User: How can an antibody grip a surface where small nonpolar side chains lie among acidic and basic ones? My target is Transfer Agent from Rhizobiaceae, possibly a single domain of it.

Target: MANSNRGSVSLKAGDKEYTLSFSVNALCELEDAFGMPIQKIGSIFNDAENITVKDVRKLICAALHDHHPEVEINEAGKIATDAGLPSCMEKIGKAFQLAFPEARGNANPRIARSSAR

Starting Fv: VH: EVQLVESGPALVKPTQTLTLTCSFSGFSLDDSAVRVSWIRQPPGKALEWLALIFSYGGKDYITYSSSLKTRLTISKDTSKSQVVLTMTNMDPVDTATYYCARRYFSLAAEGSPIDLWGRGTLVTVSS VL: QPVLTQPPSASGTPGQRVTISCSGSSSNIDDDSLSWYQQVPGTAPKLLIYGASYRASGVPDRFSGSKSATSASLAISGLQSEDEADYYCAALDSSGSTPYVFGGGTKLTVL

This is the structural model for those sequences.
Amino acid sequence: MANSNRGSVSLKAGDKEYTLSFSVNALCELEDAFGMPIQKIGSIFNDAENITVKDVRKLICAALHDHHPEVEINEAGKIATDAGLPSCMEKIGKAFQLAFPEARGNANPRIARSSAR
Amino acid sequence: EVQLVESGPALVKPTQTLTLTCSFSGFSLDDSAVRVSWIRQPPGKALEWLALIFSYGGKDYITYSSSLKTRLTISKDTSKSQVVLTMTNMDPVDTATYYCARRYFSLAAEGSPIDLWGRGTLVTVSS
Amino acid sequence: QPVLTQPPSASGTPGQRVTISCSGSSSNIDDDSLSWYQQVPGTAPKLLIYGASYRASGVPDRFSGSKSATSASLAISGLQSEDEADYYCAALDSSGSTPYVFGGGTKLTVL
């Protein structure tokens, strides 16, 4: 564990290296996307039989956004595949733990819109 | 009301530089989820994506079409609610209607469509 | 080769059901990012379908969308003369430098 600074974790996918971290906004986005509190989202990492590829894609996309905001959900899925799903989940889980213990359950309103009309 | 309006010259001579302005109302480029693109459509032909700009963490992120990247520059002025596209070395094949468009970043892929288009501005490149 | 492939034209008579296909790959049609845009000649495109199957606000029920792993379909039931337009599919794309890609468009003629 060489990367203890600022709540970030490194992920290698093929020849590229990415920085994972969870901002407060990313955690709020995850709650909306999963329809559950962030504490219950943490339990997903302990239940490999019930996690879906679509779940992993949302998690990696959120973890990539703070340092790689140009990466969208489809590319995030490719990155997870290139890194290998077990390695990807280990690194996401570590980034989540670094962010979660410091998160106070503040209810920051976000300007997130599904662009619903 | 929320809208996008394109402006710029209707006629450009070959080799000249085109400058187009997209003016916004009803939203802000300070919203880190907002992504603005330029898209063009030659008469009777398909839509072609050109460039994208958004801001995140006080920094601007820009993507260009790979086939046109050496000719394109996109920038924004948040205080004027504008995005500007510059395209160098215009040629008659660049005659098209040019649109600006808004899309959102989303963890839910269904939340990602272009939800707002400008009316478009026709640019003719001719001697 | 376009990343998303559509037939260049389609036709039908009033009252019929018409479908328009969009063929792609798992790098773009995956995960419901697919959208359909309607463009009446001389106007800007407008959003018709998002998330492969959700209708945008104000879109009649006779428009519907569906997808499989590598293709999508727009269906128009009860075809009307005002449905004569160009139709474009579009999606996020993870395989290249263009993050949002359009199909080549389908010109729908109402006979």
């Amino acid at each position: 564990m060489a990367n203890s600074n600022r709540g970030s974790v490194s992920l290698k996918a093929g020849d590229k290296e990415y920085t994972l971290s969870f901002s407060v906004n990313a955690l709020c986005e995850l709650e909306d996307a999963f329809g559950m509190p962030i504490q219950k989202i943490g339990s997903i990492f302990n239940d490999a039989e019930n996690i879906t590829v679509k779940d992993v894609r949302k998690l990696i996309c959120a973890a990539l956004h703070d340092h790689h905001p140009e990466v969208e959900i489809n590319e995030a899925g490719k990155i997870a595949t290139d890194a290998g799903l077990p390695s990807c989940m280990e690194k996401i889980g570590k980034a989540f733990q670094l962010a979660f213990p410091e998160a106070r359950g503040n209810a920051n309103p976000r300007i997130a819109r599904s662009s619903a009309r | 009301e929320v809208q996008l309006v394109e402006s710029g010259p209707a006629l450009v001579k070959p080799t000249q530089t085109l400058t187009l302005t997209c003016s916004f109302s009803g939203f802000s480029l300070d919203d880190s989820a907002v992504r603005v693109s330029w898209i063009r459509q030659p008469p009777g032909k398909a839509l072609e994506w050109l460039a994208l700009i958004f801001s995140y963490g006080g920094k601007d992120y820009i993507t260009y079409s790979s086939s046109l990247k050496t000719r394109l520059t996109i920038s924004k002025d948040t205080s004027k609610s504008q995005v500007v596209l510059t395209m160098t070395n215009m040629d008659p094949v660049d005659t098209a209607t040019y649109y600006c468009a808004r899309r959102y970043f989303s963890l839910a892929a269904e939340g990602s469509p272009i939800d707002l288009w400008g009316r478009g501005t026709l640019v003719t490149v001719s001697s | 080769q376009p990343v998303l492939t559509q037939p260049p034209s389609a036709s039908g008579t009033p009252g019929q059901r018409v479908t328009i296909s969009c063929s792609g790959s798992s790098s773009n049609i995956d995960d419901d990012s697919l959208s359909w845009y309607q463009q009446v000649p001389g106007t800007a495109p407008k959003l018709l379908i998002y998330g492969a199957s959700y209708r945008a606000s104000g879109v009649p029920d006779r428009f519907s969308g569906s997808k499989s792993a590598t293709s999508a379909s727009l269906a128009i039931s009860g075809l009307q003369s005002e449905d004569e337009a160009d139709y474009y599919c579009a999606a996020l794309d993870s395989s290249g430098s263009t993050p949002y890609v359009f199909g080549g468009g389908t010109k729908l003629t109402v006979l």

Expert: It has to cover the nonpolar surface while finding partners for any charges it shields from water. Every structure and binding effect described here is computed, not measured. HC and LC mark the antibody's heavy and light chains, each numbered sequentially.

User: What happens with HC F54Y and LC S27F?

Expert: HC Phe54 rests on target Pro69 and Glu70, and LC Ser27 grazes target Asn74. The pair is predicted to be strongly deleterious. No reliable pose emerges, so crowding by either larger side chain is only a guess.

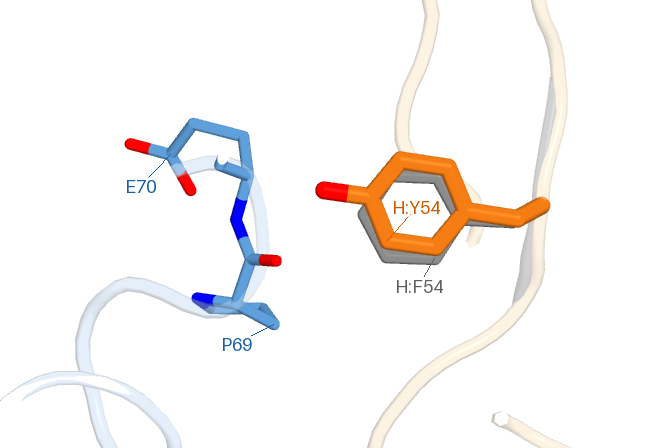
HC F54Y is overlaid on the earlier pose, with the old side chain gray, the new one orange, and target Pro69 and Glu70 blue. These views use one predicted model apiece and draw its polar contacts as dashes; the text counts only contacts that most of the models share.

User: And HC R103K with LC S94R?

Expert: HC Arg103 forms a salt bridge with target Glu72, while LC Ser94 lies against target Asn74 and Glu75. Predicted affinity decreases sharply, and the binding geometry is uncertain. Lysine keeps the charge but lacks arginine's reach, though either edit could be responsible.

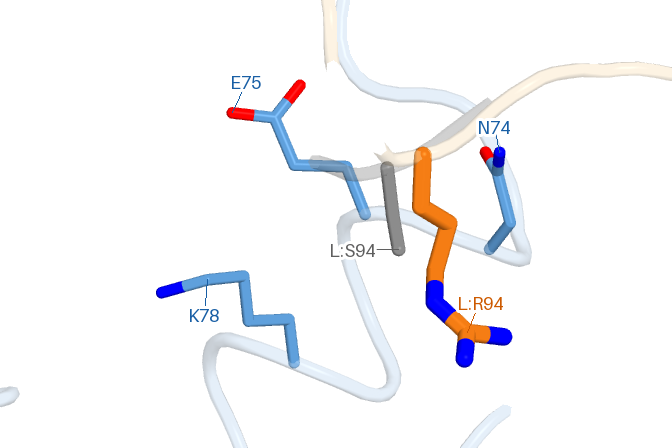
LC S94R is shown with target Asn74, Glu75 and Lys78.

User: What about HC F105L, HC L107F and LC S27R?

Expert: In CDR-H3, HC Phe105 covers target Cys61, His65 and Glu72, and HC Leu107 meets target Glu29, Leu30, Cys61 and Ala62. LC Ser27 skims target Asn74. Computed binding goes far down, with no dependable pose. Swapping the two hydrophobic shapes may spoil their fit.

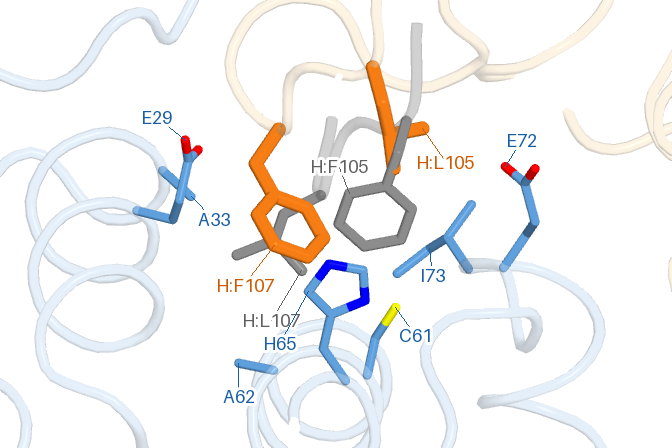
HC L107F and F105L are overlaid on the earlier pose near target Cys61, Ala62 and His65.

User: How do HC R103K, F105T and L107R fare?

Expert: The original residues pair with target Glu72 and cover the patch around Cys61. This variant is expected to be a much weaker binder. It cannot be placed confidently, but trading hydrophobic side chains for polar or charged ones plausibly costs packing.

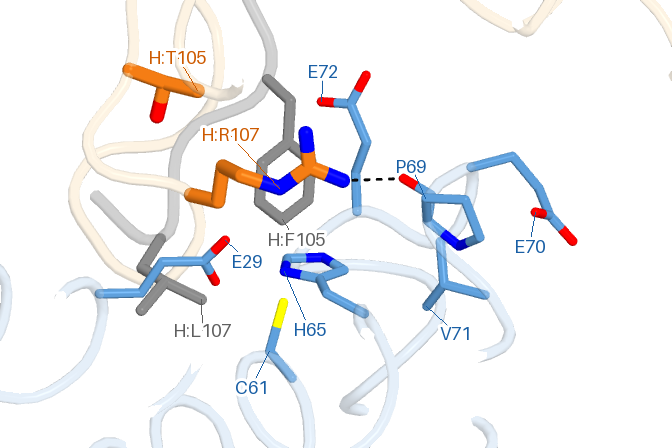
HC L107R and F105T appear with target Glu29, Cys61, His65 and Glu72.

User: What of HC A33S, HC A108S and LC S94I?

Expert: Neither alanine has a steady target contact, and LC Ser94 sits against target Asn74 and Glu75. The modelled interface improves, and this variant replaces the start as the incumbent.

HC Ser108 brushes target Ala33 and Lys58, LC Ile94 only grazes target Asn74, and HC Ser33 stays clear. LC Asp93 gains a backbone hydrogen bond to target Asn74, while HC Tyr56 loses its hydrogen bond to target Asp66. These mixed changes single out no edit.

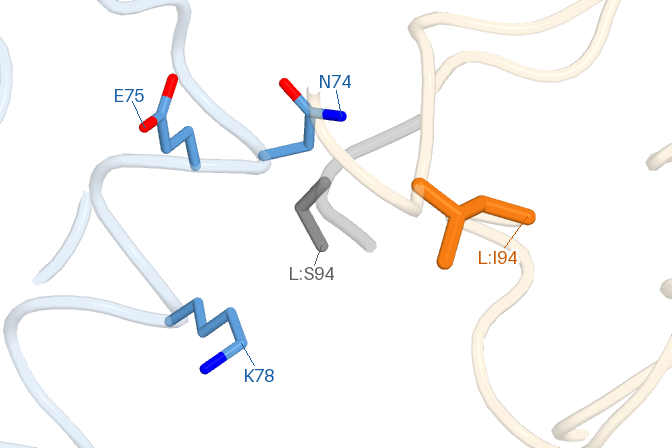
LC S94I is drawn beside target Asn74, Glu75 and Lys78.

User: Suppose we add HC K59I and LC S33T?

Expert: Neither original residue steadily touches the target. The pair is predicted to be neutral and is not kept. LC Thr33 just reaches target Ile73, and LC Asp32 loses a salt bridge to target Lys54.

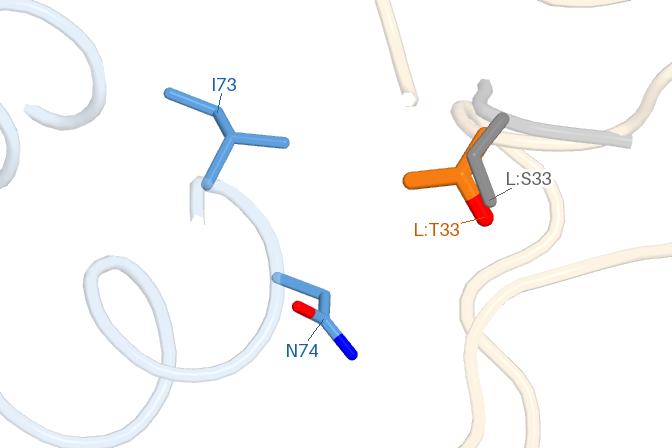
LC S33T is shown near target Ile73 and Asn74.

User: And HC Y61H with LC D32E?

Expert: HC Tyr61 leans on target Pro69, and LC Asp32 bridges target Lys54 and Arg57. Predicted affinity decreases. HC His61 keeps the proline contact and hydrogen-bonds to target Glu70, and HC Tyr56 regains its bond to target Asp66, but LC Glu32 pairs only with Lys54. Losing the Arg57 bridge or the larger ring may outweigh those gains.

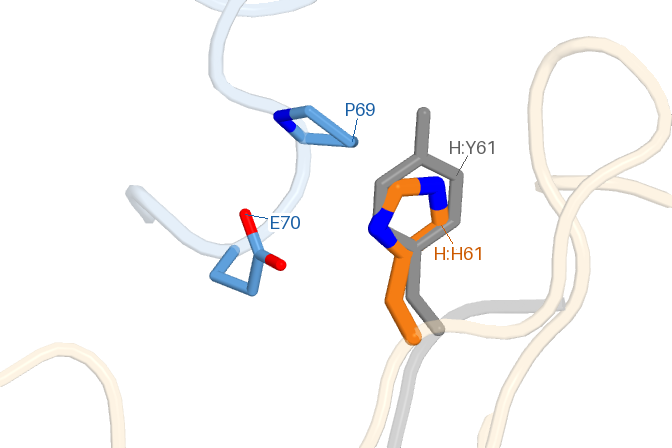
HC Y61H appears beside target Pro69 and Glu70.

User: What do HC S108A and A109L do?

Expert: HC Ser108 lightly touches target Ala33 and Lys58, as HC Ala109 does target Arg57 and Ile73. Computed binding goes down steeply, leaving no trustworthy pose. The starting design docks with HC Ala108, so leucine's bulk is the likelier cause.

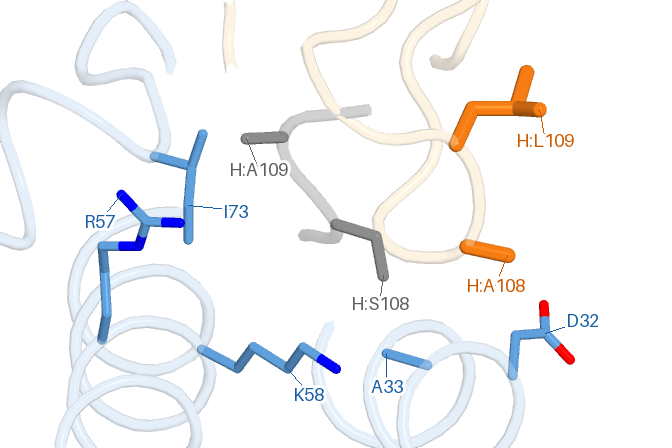
HC S108A and A109L are overlaid on the earlier pose near target Ala33, Arg57, Lys58 and Ile73.

User: How about LC S33T with LC T98N?

Expert: Both positions lack steady target contacts in the incumbent. Predicted affinity increases, and both edits carry forward. LC Thr33 grazes target Ile73, while LC Asn98 stays clear. HC Tyr56 recovers its hydrogen bond to target Asp66 and LC Ile94 settles against target Glu75, although LC Asp93 loses its bond to target Asn74. Since S33T also occurs in a neutral variant, its partner edit seems to matter, perhaps indirectly.

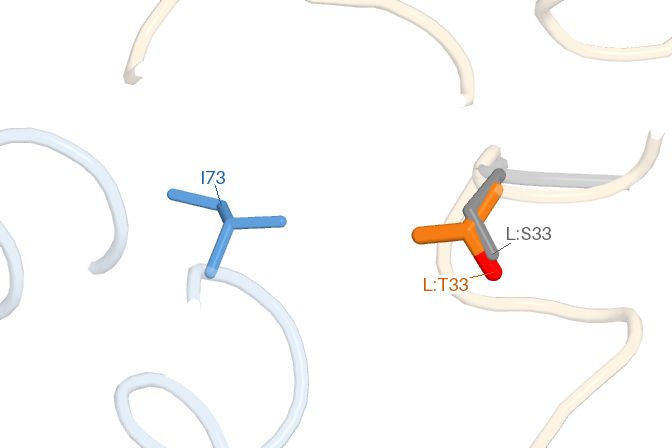
LC S33T is drawn with target Ile73.

User: What follows from HC D31T, HC Y104D and LC N98Q?

Expert: None of the replaced residues holds a steady target contact. The combination is predicted to be highly deleterious. The replacements make none either, so contacts offer no explanation. HC Tyr104 might support the loop between Arg103 and Phe105.

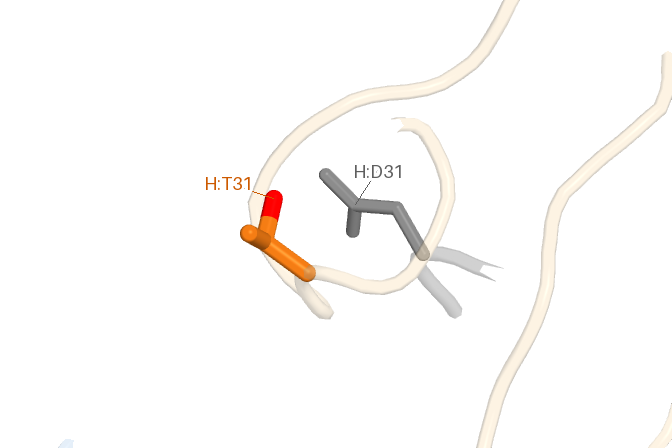
HC D31T is shown with no target residue close enough to draw.

User: And HC L107F alone?

Expert: HC Leu107 now nestles among target Glu29, Leu30, Ala33, Cys61 and Ala62. The modelled interface deteriorates greatly. Phenylalanine loses touch with Leu30 and Ala33, suggesting that a flat ring fits this patch less well than a branched chain.

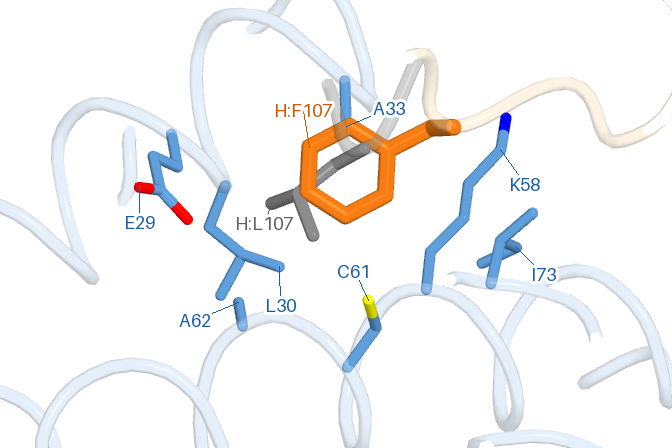
HC L107F appears among target Glu29, Leu30, Ala33, Cys61 and Ala62.

User: What does HC P113G do?

Expert: HC Pro113 makes no lasting contact with the target. The edit is predicted to be beneficial and joins the incumbent. Glycine makes no contact either, though its freer backbone may help CDR-H3 settle.

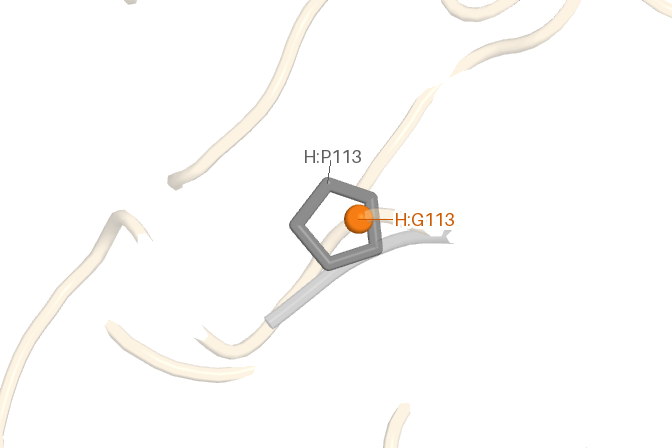
HC P113G is shown with no target residue within drawing range.

User: What about HC Y56I, HC L107M and LC L92R?

Expert: HC Tyr56 lies across target His65, Asp66 and Pro69, hydrogen-bonding to Asp66. HC Leu107 fills the patch by target Leu30, and LC Leu92 touches target Glu72. This variant is expected to be a far weaker binder.

The pose shifts. HC Ile56 retains only His65, HC Met107 trades Leu30 for target Lys58 and Ile73, and LC Arg92 bonds to target Glu75 and the Glu70 backbone. HC Glu110 pairs with target Arg57, but LC Asp30 and Asp31 lose their salt bridges to target Arg57 and Lys54, and LC Asp32 approaches the like-charged Glu72. The new pairings apparently cannot repay that disruption.

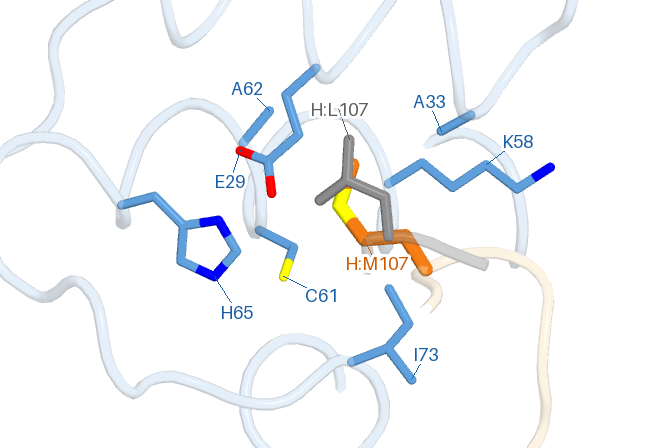
HC L107M is drawn with target Glu29, Ala33, Lys58, Cys61 and Ile73.

User: And HC F105L with LC I94V?

Expert: HC Phe105 spans target Glu29, Cys61, His65 and Glu72, while LC Ile94 meets target Asn74, Glu75 and Lys78. Computed binding goes down markedly. Valine preserves its position's contacts, whereas leucine loses Glu29 and Cys61, which points to the missing ring without isolating it.

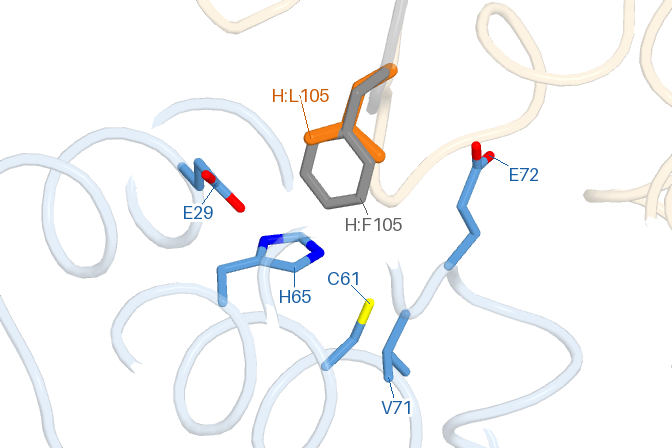
HC F105L appears with target Glu29, Cys61, His65 and Glu72.

User: How do HC F54W and LC T33I fare?

Expert: HC Phe54 sits on target Pro69 and Glu70, and LC Thr33 now rests against target Asn74. Predicted affinity decreases greatly, and no convincing pose remains. Both variants that enlarge HC Phe54 fare badly, hinting at limited room, but each carries another edit.

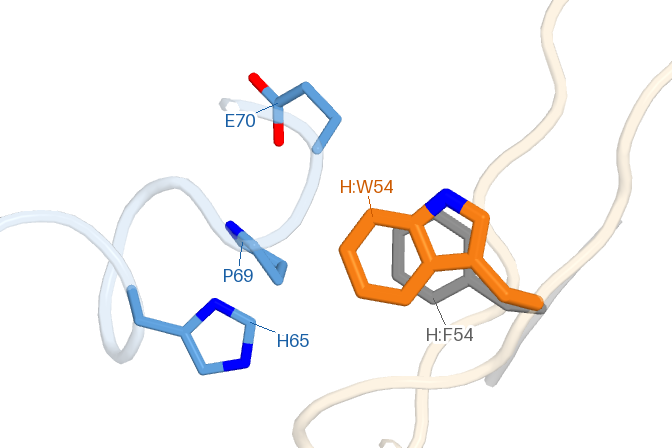
HC F54W is overlaid on the earlier pose near target His65, Pro69 and Glu70.

User: What happens with HC R103Y and F105M?

Expert: HC Arg103 pairs with target Glu72, beside the broad footprint of HC Phe105. The modelled interface deteriorates severely. HC Tyr103 has no steady contact, and HC Met105 touches only Glu72. HC Leu107 slips from target Leu30 to Ile73, and LC Asp32 replaces Asp31 at target Lys54. Losing the charge and the ring together probably unseats CDR-H3.

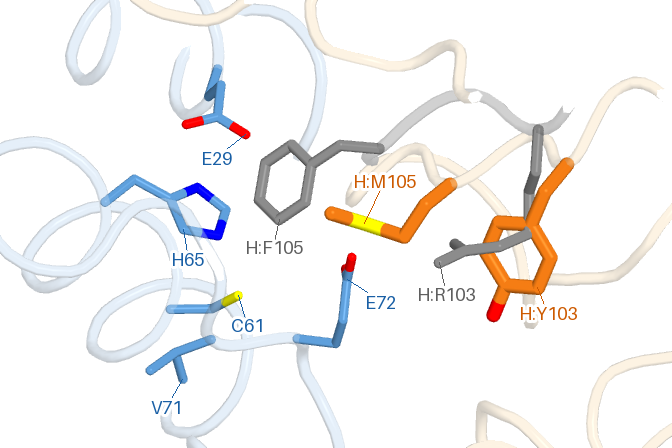
HC F105M and R103Y are shown with target Glu29, Cys61, His65 and Glu72.

User: Which design comes out best overall?

Expert: The incumbent, carrying HC A33S, A108S and P113G with LC S33T, S94I and T98N. It is expected to be a much stronger binder than the start, and its interface is modelled with confidence.

Its sequence: VH: EVQLVESGPALVKPTQTLTLTCSFSGFSLDDSSVRVSWIRQPPGKALEWLALIFSYGGKDYITYSSSLKTRLTISKDTSKSQVVLTMTNMDPVDTATYYCARRYFSLSAEGSGIDLWGRGTLVTVSS VL: QPVLTQPPSASGTPGQRVTISCSGSSSNIDDDTLSWYQQVPGTAPKLLIYGASYRASGVPDRFSGSKSATSASLAISGLQSEDEADYYCAALDISGSNPYVFGGGTKLTVL

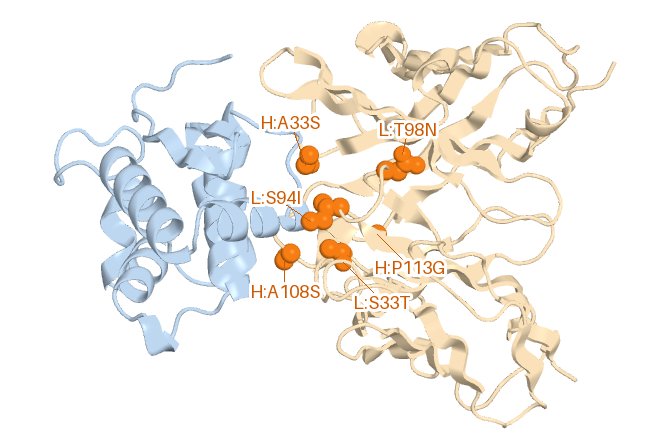
The whole complex shows the target pale blue, the binder pale orange, and side chains that differ from the start as orange spheres.

User: So what does this target want from a binder?

Expert: The predictions favor a closely fitted hydrophobic center, with branched HC Leu107 against target Leu30, Ala33 and Ala62, and aromatic HC Phe105 over target Cys61 and His65. They also favor the rings of HC Phe54, Tyr56 and Tyr61 around target Pro69.

Complementary charges surround this center. HC Arg35 and Arg103 pair with target Glu72, and LC Asp30, Asp31 and Asp32 face target Lys54 and Arg57. LC Thr33 and Ile94 add packing around target Asn74.

The predicted gains come from edits at the rim or outside the contact surface, although some of those are costly too. Avoid phenylalanine at HC 107 and, on the less direct evidence of combined edits, removing the ring at HC 105, replacing HC Arg103, or adding bulk at HC 54 or 109.